# Editing a minibinder against an Orbilia protein

The target is a Cryptic loci regulator 2 N-terminal domain-containing protein from Orbilia, and the sequence used here may be just one domain of it.

Target sequence: MEPPPIFSADATVAFLSGKTRRVLTLQLPSLETSSDSFPTNIKDPQKSLKPGEKIDWFLRDDSTAVNIYRAKLGDLIAEEFGFHGTEDWMLRDLPTGYAIFTSQKGTVDDKGKLVIERQDSYLYGHQSGARYRSPKEFLPHVASIIRQNEGSLRYARSVLFV

The site centres on the target's strand from T12 to L16, flanked by loop residues A11, S17 and G18. Around it lie T20, R22 and M90 in strands, R92 in a loop, and the helical residues S63, T64, N67 and R70.

Starting binder, 82 residues: MKTEVEKELEKKMEEAKKEFEKEKKDGKLKDEDYFNKYIPLYDKETGKNFEFILIEKAGEVSDEMFEEILKKALEFIRKNRQ

Predicted starting complex, target first:
């Protein structure tokens, strides 16, 4: 079986809040996942907002939320498996079948400006329909999968020890 | 002496800075929003790919931050060409 090209050993660096991060590539086997619990009330980017309107919607895979999740999970995995060291880490991709949904709740003010009163991001995709509030909450699940499939972690030795 | 990939990084970083400034001027990027930029590079001399991702809260972004990010990215490239 030939691995996908995106798992090359090329060096990759990401910045998040002024930090340099090493990229951890994690290739997992096809997981049992489900999109049945994915939120369906997704923000329509073309919808006009009216003053006084209450909003309660989701953003799917907001780039900021995804990248923060990748960074935190990358660090947690590196620490859990003993290669964190003095570097910061970032996961290249979320596991296949998982997605980040960001809940936004707020009110449109008199000038038509959306005022966000609450914003929370969740990872969805678990077969049970469970959602994860944080990378730390998700870590036990992903760590268990990694340990069951020891050959699936595609972190190259040259990247790890360079 | 700067390599070609280092020159390309400097060019793309300057473009990112100008993009940030335009989004702020146009009102598209508020202080509470995040500026998000993906900078892929290919070093033809070594065959290596470099990928830099900027995620910075717009109200905290400064010229000094762009300069520091550039310095760190250049240092990473130089370290990983050997």
């Amino acid at each position: 079986m030939e691995p996908p090209p995106i798992f090359s050993a090329d060096a990759t660096v990401a910045f998040l809040s002024g930090k340099t991060r090493r990229v951890l590539t994690l290739q997992l086997p096809s997981l049992e996942t489900s999109s049945d619990s994915f939120p369906t009330n997704i923000k329509d980017p073309q919808k006009s907002l009216k003053p006084g309107e209450k909003i309660d919607w989701f953003l799917r895979d907001d780039s900021t939320a995804v990248n923060i999740y990748r960074a935190k999970l990358g660090d947690l995995i590196a620490e859990e498996f003993g290669f964190h060291g003095t570097e910061d880490w970032m996961l290249r991709d979320l596991p296949t079948g998982y997605a980040i949904f960001t809940s936004q709740k707020g009110t449109v003010d008199d000038k038509g400006k959306l005022v966000i009163e609450r914003q929370d991001s969740y990872l969805y995709g678990h077969q049970s329909g469970a959602r994860y509030r944080s990378p730390k909450e998700f870590l036990p699940h992903v760590a268990s999968i990694i340990r069951q499939n020891e050959g699936s972690l595609r972190y190259a030795r040259s990247v790890l020890f360079v | 002496m700067k390599t070609e990939v280092e020159k390309e990084l400097e060019k793309k970083m300057e473009e990112a800075k100008k993009e940030f400034e335009k989004e702020k001027k146009d009102g598209k990027l508020k202080d509470e929003d995040y500026f998000n930029k993906y900078i892929p590079l290919y070093d033809k001399e070594t065959g290596k790919n470099f990928e830099f991702i900027l995620i910075e809260k717009a109200g905290e972004v400064s010229d000094e931050m762009f300069e520091e990010i550039l310095k760190k990215a250049l240092e990473f490239i130089r370290k990983n060409r050997q």

The binder's second strand pairs with that target strand through backbone hydrogen bonds. Its first strand reaches the target's S63 and T64, and its second helix covers the target's V13 and F15.

All structures and effects on binding described here are computed, not measured. Each step edits the reference, meaning the best design so far, and is judged against it. Edits always refer to binder residues.

## Step 1: F50W

F50W has a strongly negative predicted effect. The binder's F50, on the second strand, rests against the target's A11, but with tryptophan the complex has no reliable modelled arrangement. The larger double ring may be hard to accommodate here. The starting design remains the reference.

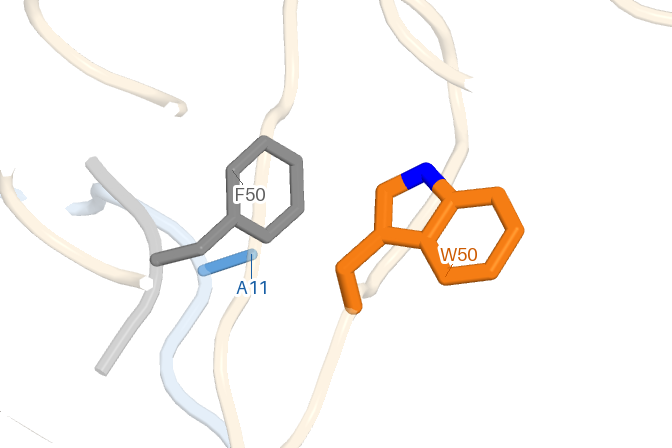
F50W overlaid on the earlier pose near the target's A11, with the old side chain gray, the new one orange and target residues blue. These views use one predicted model apiece and draw its polar contacts as dashes; a bond that most other predictions lack is treated as absent in the text.

## Step 2: K2L

For K2L, the predicted effect is large and positive. Neither lysine nor leucine at this loop position makes a lasting contact with the target. Elsewhere, the binder's Y34 gains contact with the target's S63 and the binder's E56 with the target's L16, while the binder's I55 loses the target's N67.

The benefit seems indirect, and these small shifts do not explain its size. The K2L design becomes the reference.

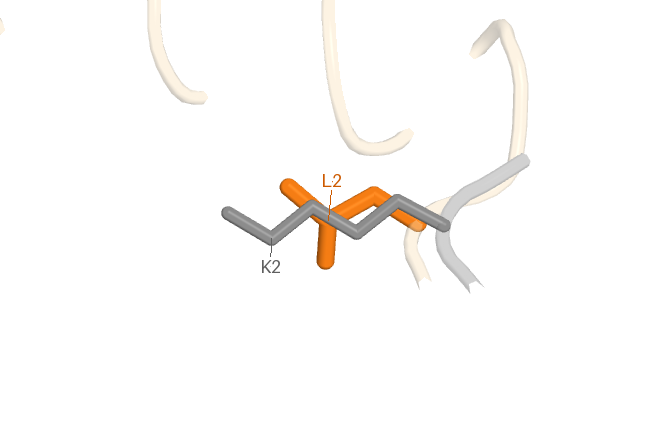
K2L, with the old binder overlaid on the new pose and no target residue near enough to draw.

## Step 3: Y34T

The predicted effect of Y34T is negative. On the first strand, tyrosine lies against the target's S63 and T64, whereas threonine only hydrogen-bonds to S63. That bond apparently cannot replace the surface a broad ring covers, and Y34 stays.

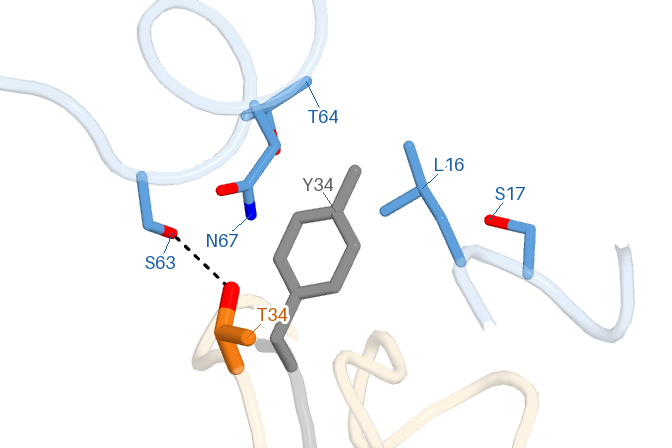
Y34T near the target's S63, T64 and N67.

## Step 4: E51N

E51N is essentially neutral in its predicted effect. Glutamate, on the second strand, forms a salt bridge with the target's R92, a hydrogen bond to T12 and backbone bonds with A11 and V13. The shorter, uncharged asparagine keeps only contact with T12 and the V13 backbone bond. The binder's F50 and F76 also leave the target's A11.

The lost interactions seem dispensable here, perhaps because exposed polar groups do nearly as well with water. With no clear gain, the edit is not kept.

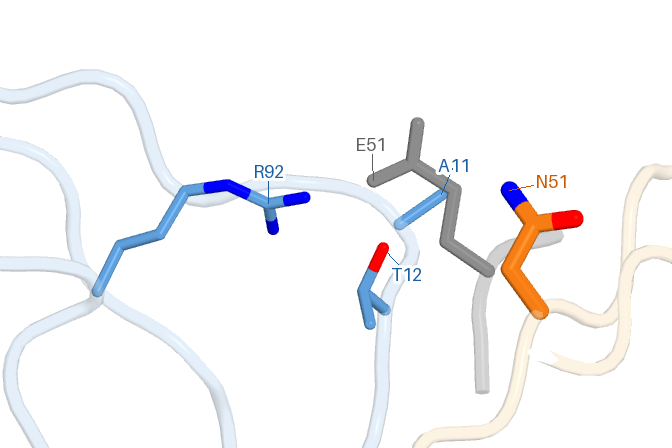
E51N beside the target's A11, T12 and R92.

## Step 5: F50V, E56I and F76I

Together, F50V, E56I and F76I have a strongly negative predicted effect. V50 only grazes the target's A11, and I76, in the second helix, keeps the target's V13 but loses A11. E56 lies against the target's L16 and S17 and hydrogen-bonds to the backbone of S17 and G18; isoleucine, with no polar side-chain group, merely brushes F15.

Smaller hydrophobic groups and lost hydrogen bonds could both matter, but their shares cannot be separated. The reference is unchanged.

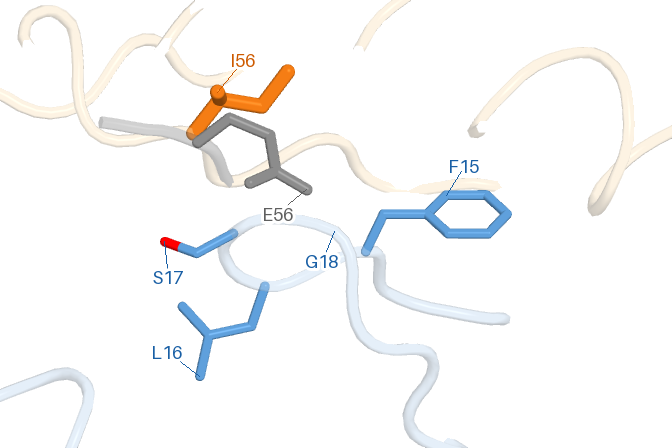
E56I beside the target's F15, L16, S17 and G18.

## Step 6: E51A, K57A and I69R

Combining E51A, K57A and I69R gives a large negative predicted effect. In the reference, E51 engages the target's T12 and R92, K57 hardly reaches T64, and I69, in the second helix, sits against F15. The variant has no trustworthy placement and is dropped. Putting a charge beside the target's F15 is a plausible cause, though no edit is isolated.

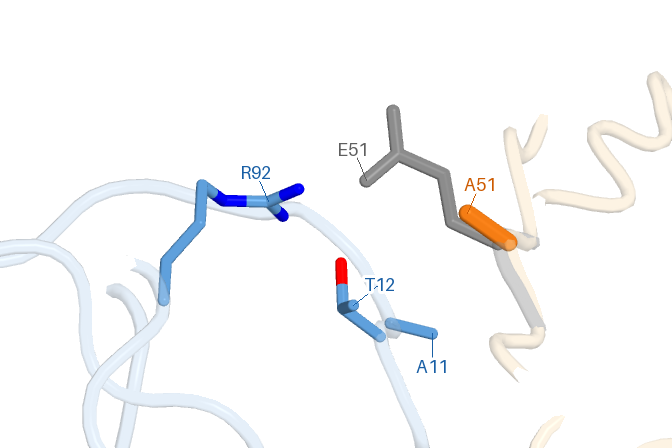
E51A overlaid on the earlier pose, with the target's A11, T12 and R92.

## Step 7: I53R, K57N and A73Y

With I53R, K57N and A73Y, the predicted effect is strongly negative. The binder's I53 touches the target's T12 and A14 and pairs with the backbone of V13 and F15. The binder's A73, in the second helix, nestles against the target's F15, while K57 is peripheral.

No dependable pose emerges. Arginine may disrupt the strand's close fit, or tyrosine may crowd the helix. None of the edits is kept.

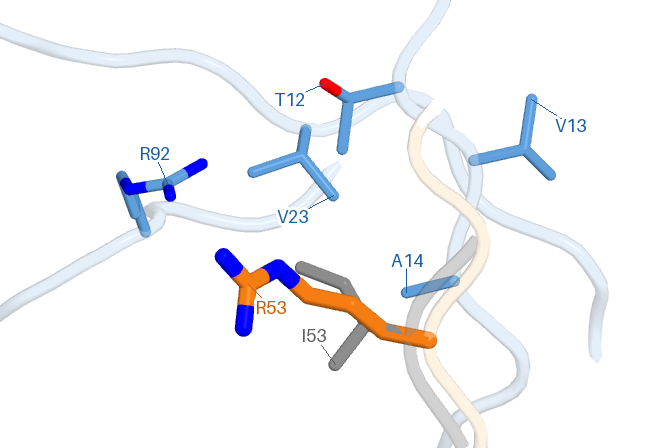
I53R among the target's T12, V13, A14, V23 and R92.

## Step 8: K48R

K48R has a large negative predicted effect and is discarded. Both side chains are positively charged, and neither holds a contact with the target from this second-strand position. Farther along, the binder's I55 loses its backbone bond with the target's S17, and the binder's A73 loses the target's F15. The contacts do not reveal why so mild an edit has this reach.

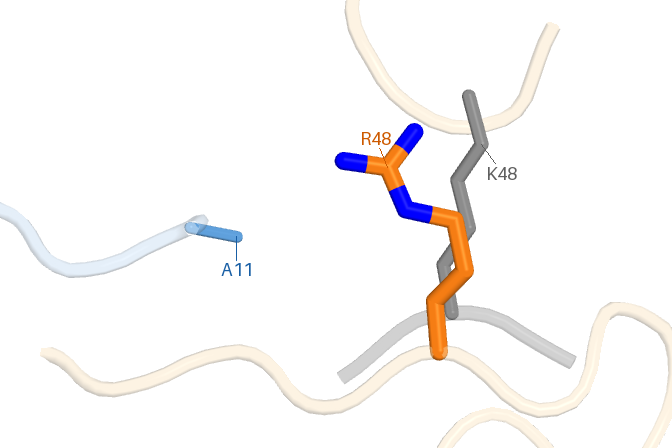
K48R with the target's A11.

## Step 9: E56G

The predicted effect of E56G is strongly negative. Glutamate's hydrogen bonds to the target's S17 and G18 backbone disappear, leaving only a faint touch on L16. Along the strand, the binder's E51 and I53 lose interactions with the target's T12, and the binder's F52 loses the target's V13.

Glycine removes the side chain and makes the backbone more flexible, so it probably both releases this end and loosens the strand. E56 stays.

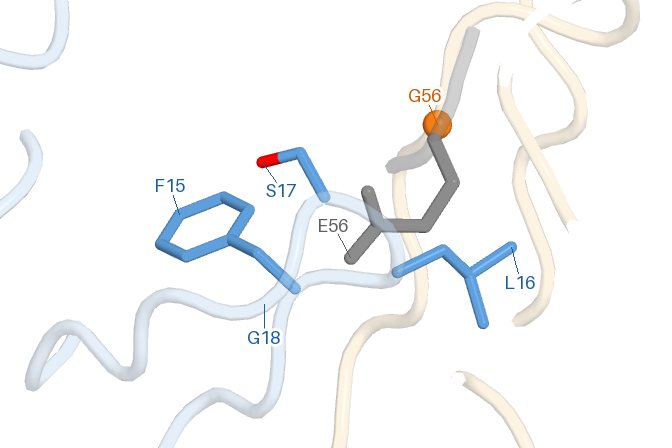
E56G next to the target's F15, L16, S17 and G18.

## Step 10: Y34Q, E51Q and F76V

Y34Q, E51Q and F76V produce a large negative predicted effect. Q34 keeps the target's S63 but loses T64. Q51 preserves glutamate's interactions except the salt bridge to the target's R92. V76 leaves the target's A11 and V13 for V162, and the binder's F50 and N80 also meet the target's C-terminal tail.

Since step 4 tolerates losing the salt bridge, the missing aromatic rings are likelier causes. The set is not carried forward.

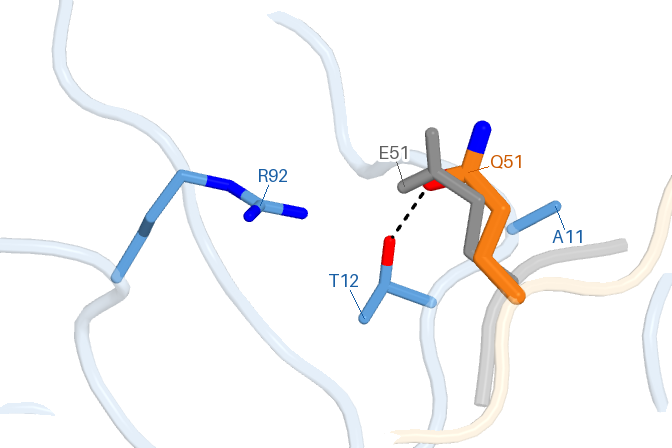
E51Q beside the target's A11, T12 and R92.

## Step 11: Y34F, E51D and E56Q

For Y34F, E51D and E56Q, the predicted effect is strongly negative. Y34 loses its hydroxyl near the target's S63 and T64, E51 is shortened near R92, and E56 loses its charge near S17 and G18. Each change looks conservative, yet together they leave no credible pose, so the cause is unresolved. The reference stands.

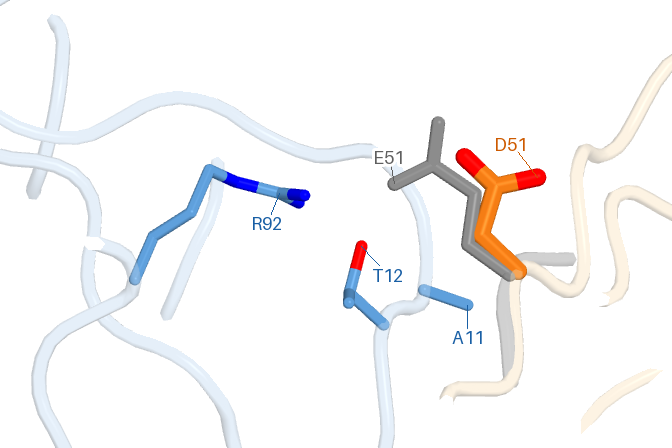
E51D overlaid on the earlier pose near the target's A11, T12 and R92.

## Step 12: A73L

A73L brings a large negative predicted effect. Alanine fits against the target's F15, whereas leucine just skims A14. The binder's F52 also loses the target's F15, and the binder's F50 and E51 lose interactions with the target's A11 and T12. The space probably suits only a very small side chain, with extra bulk displacing the binder. A73 is retained.

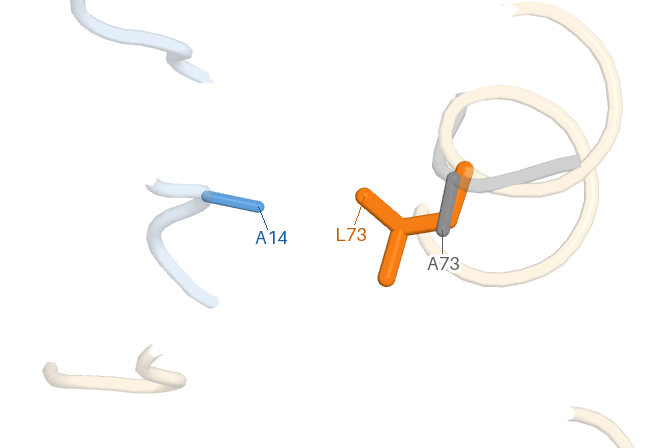
A73L, with the old binder overlaid on the new pose and the target's A14 drawn.

## Step 13: I55R

The predicted effect of I55R is strongly negative. Isoleucine contacts the target's L16 and M90 while its backbone pairs with F15 and S17. With arginine, the binder cannot be placed with confidence. A long, charged side chain is likely a poor match for this hydrophobic patch, particularly with the target's R70 nearby. I55 stays.

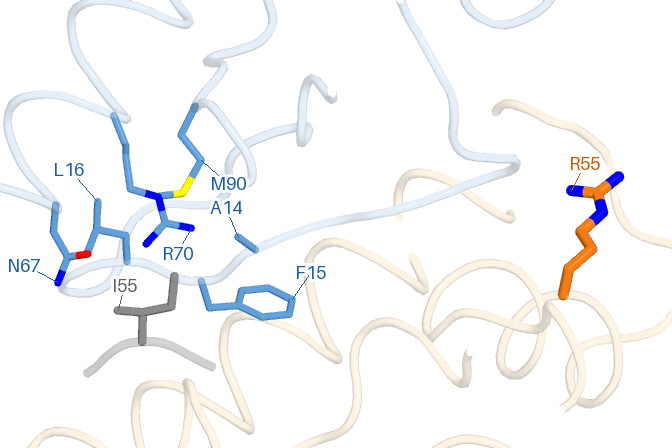
I55R overlaid on the earlier pose among the target's L16, N67, R70 and M90.

## Step 14: F52L, I53F and F76L

F52L, I53F and F76L have a large negative predicted effect. In the reference, F52 covers the target's V13 and F15, I53 meets T12 and A14, and F76 meets A11 and V13. All the replacements are hydrophobic, yet no reliable complex results, which suggests that shape matters too. No single edit can be blamed, and none is kept.

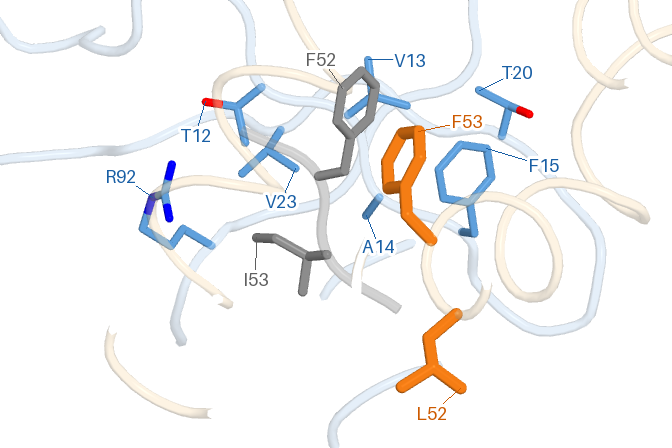
I53F and F52L overlaid on the earlier pose along the target's T12, V13, A14 and F15.

## Step 15: F52Y, I55L and A73S

With F52Y, I55L and A73S, the predicted effect is strongly negative. The edits at 52 and 73 add hydroxyls where the binder meets the target's F15, and leucine changes the branching that faces the target's L16 and M90. The pose becomes uncertain. Burying unpaired polar groups could be responsible, as could the altered shape. The reference does not change.

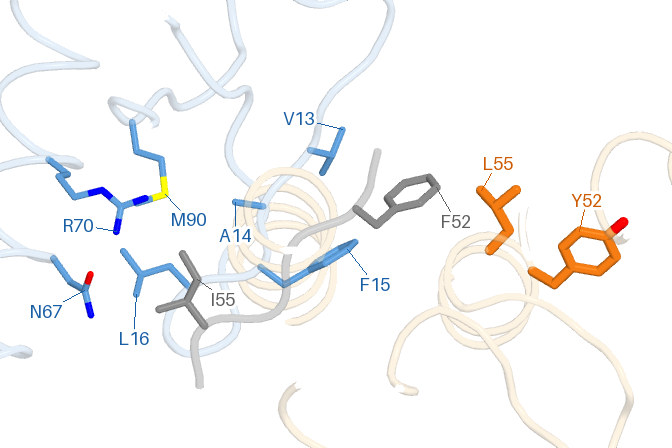
I55L and F52Y overlaid on the earlier pose near the target's V13, F15, L16 and M90.

## Step 16: Y38E, F50Y and E51N

Y38E, F50Y and E51N together have a positive predicted effect. On the first strand, Y38 has no persistent target contact, but E38 forms a salt bridge with the target's R92. N51 gives up its own bridge to that arginine, keeping contact with the target's T12 and the V13 backbone. Y50 touches the target's A11 more lightly than phenylalanine does.

In effect, the negative charge facing R92 moves to another strand. E51N alone is neutral, so the gain may come from the other edits or from the combination. All three enter the new reference.

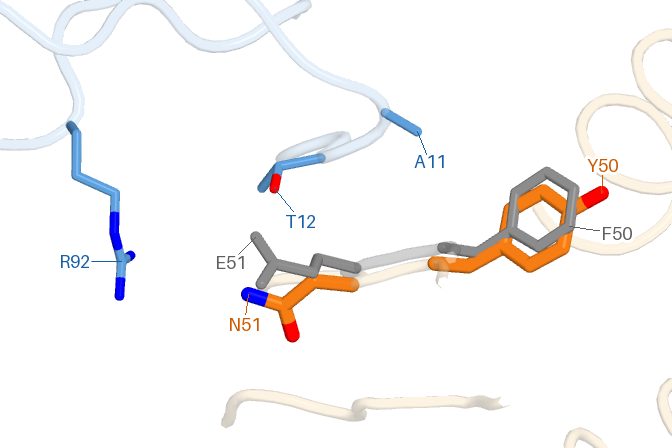
E51N and F50Y near the target's A11, T12 and R92.

## Step 17: Y34T

On this reference, Y34T has a strongly negative predicted effect. As in step 3, contact with the target's S63 and T64 gives way to a hydrogen bond with S63. The repeat supports the value of the ring, although the contacts do not explain the larger penalty. Y34 stays.

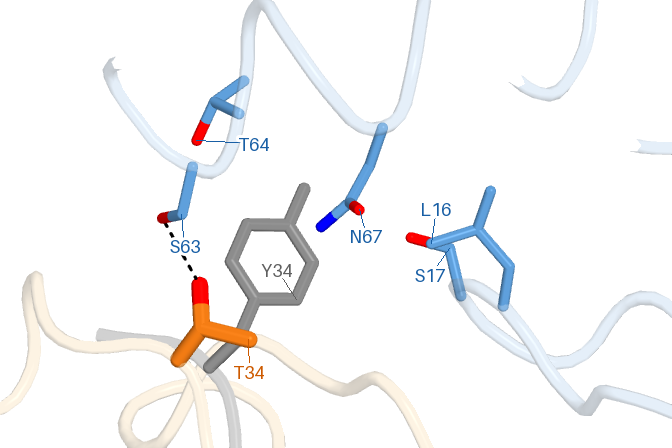
Y34T beside the target's S63, T64 and N67.

## The design with K2L, Y38E, F50Y and E51N

The best design overall comes from step 16. It is predicted to be far better than the start, with a confidently modelled interface.

Final sequence: MLTEVEKELEKKMEEAKKEFEKEKKDGKLKDEDYFNKEIPLYDKETGKNYNFILIEKAGEVSDEMFEEILKKALEFIRKNRQ

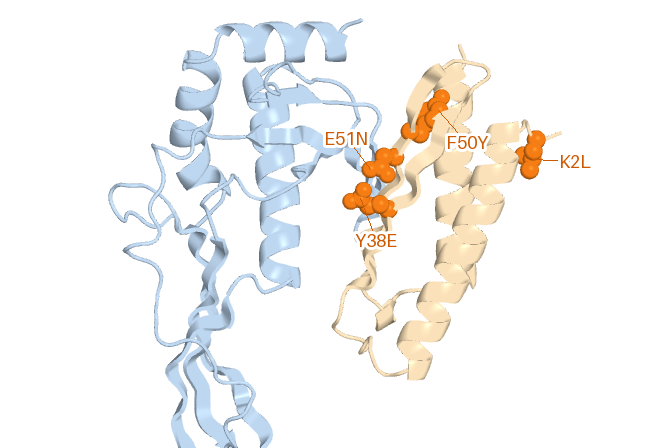
The whole final complex, with the target pale blue, the binder pale orange and side chains that differ from the start as orange spheres.

## What this target wants from a binder

The predictions favor a strand that pairs with the target's backbone at V13, F15 and S17. Along it, they favor phenylalanine at binder position 52 over the target's V13 and F15, isoleucine at 53 against T12 and A14, isoleucine at 55 against L16 and M90, and glutamate at 56 for the S17 and G18 backbone.

The binder's I69, K72 and small A73 surround the target's F15, while its F76 meets the target's V13 and R22. The evidence for F52, I53, I69 and F76 comes only from combined edits, and K72 is untested. Tyrosine is favored at 34, across the target's S63 and T64. An acidic partner for the target's R92 can sit at 38, with asparagine at 51 and tyrosine at 50.

The predictions disfavor tryptophan at 50, arginine at 55, glycine at 56, extra bulk at 73 and threonine at 34. Positions without direct contacts also deserve attention: leucine is favored at 2 and lysine over arginine at 48, for reasons the contacts leave open.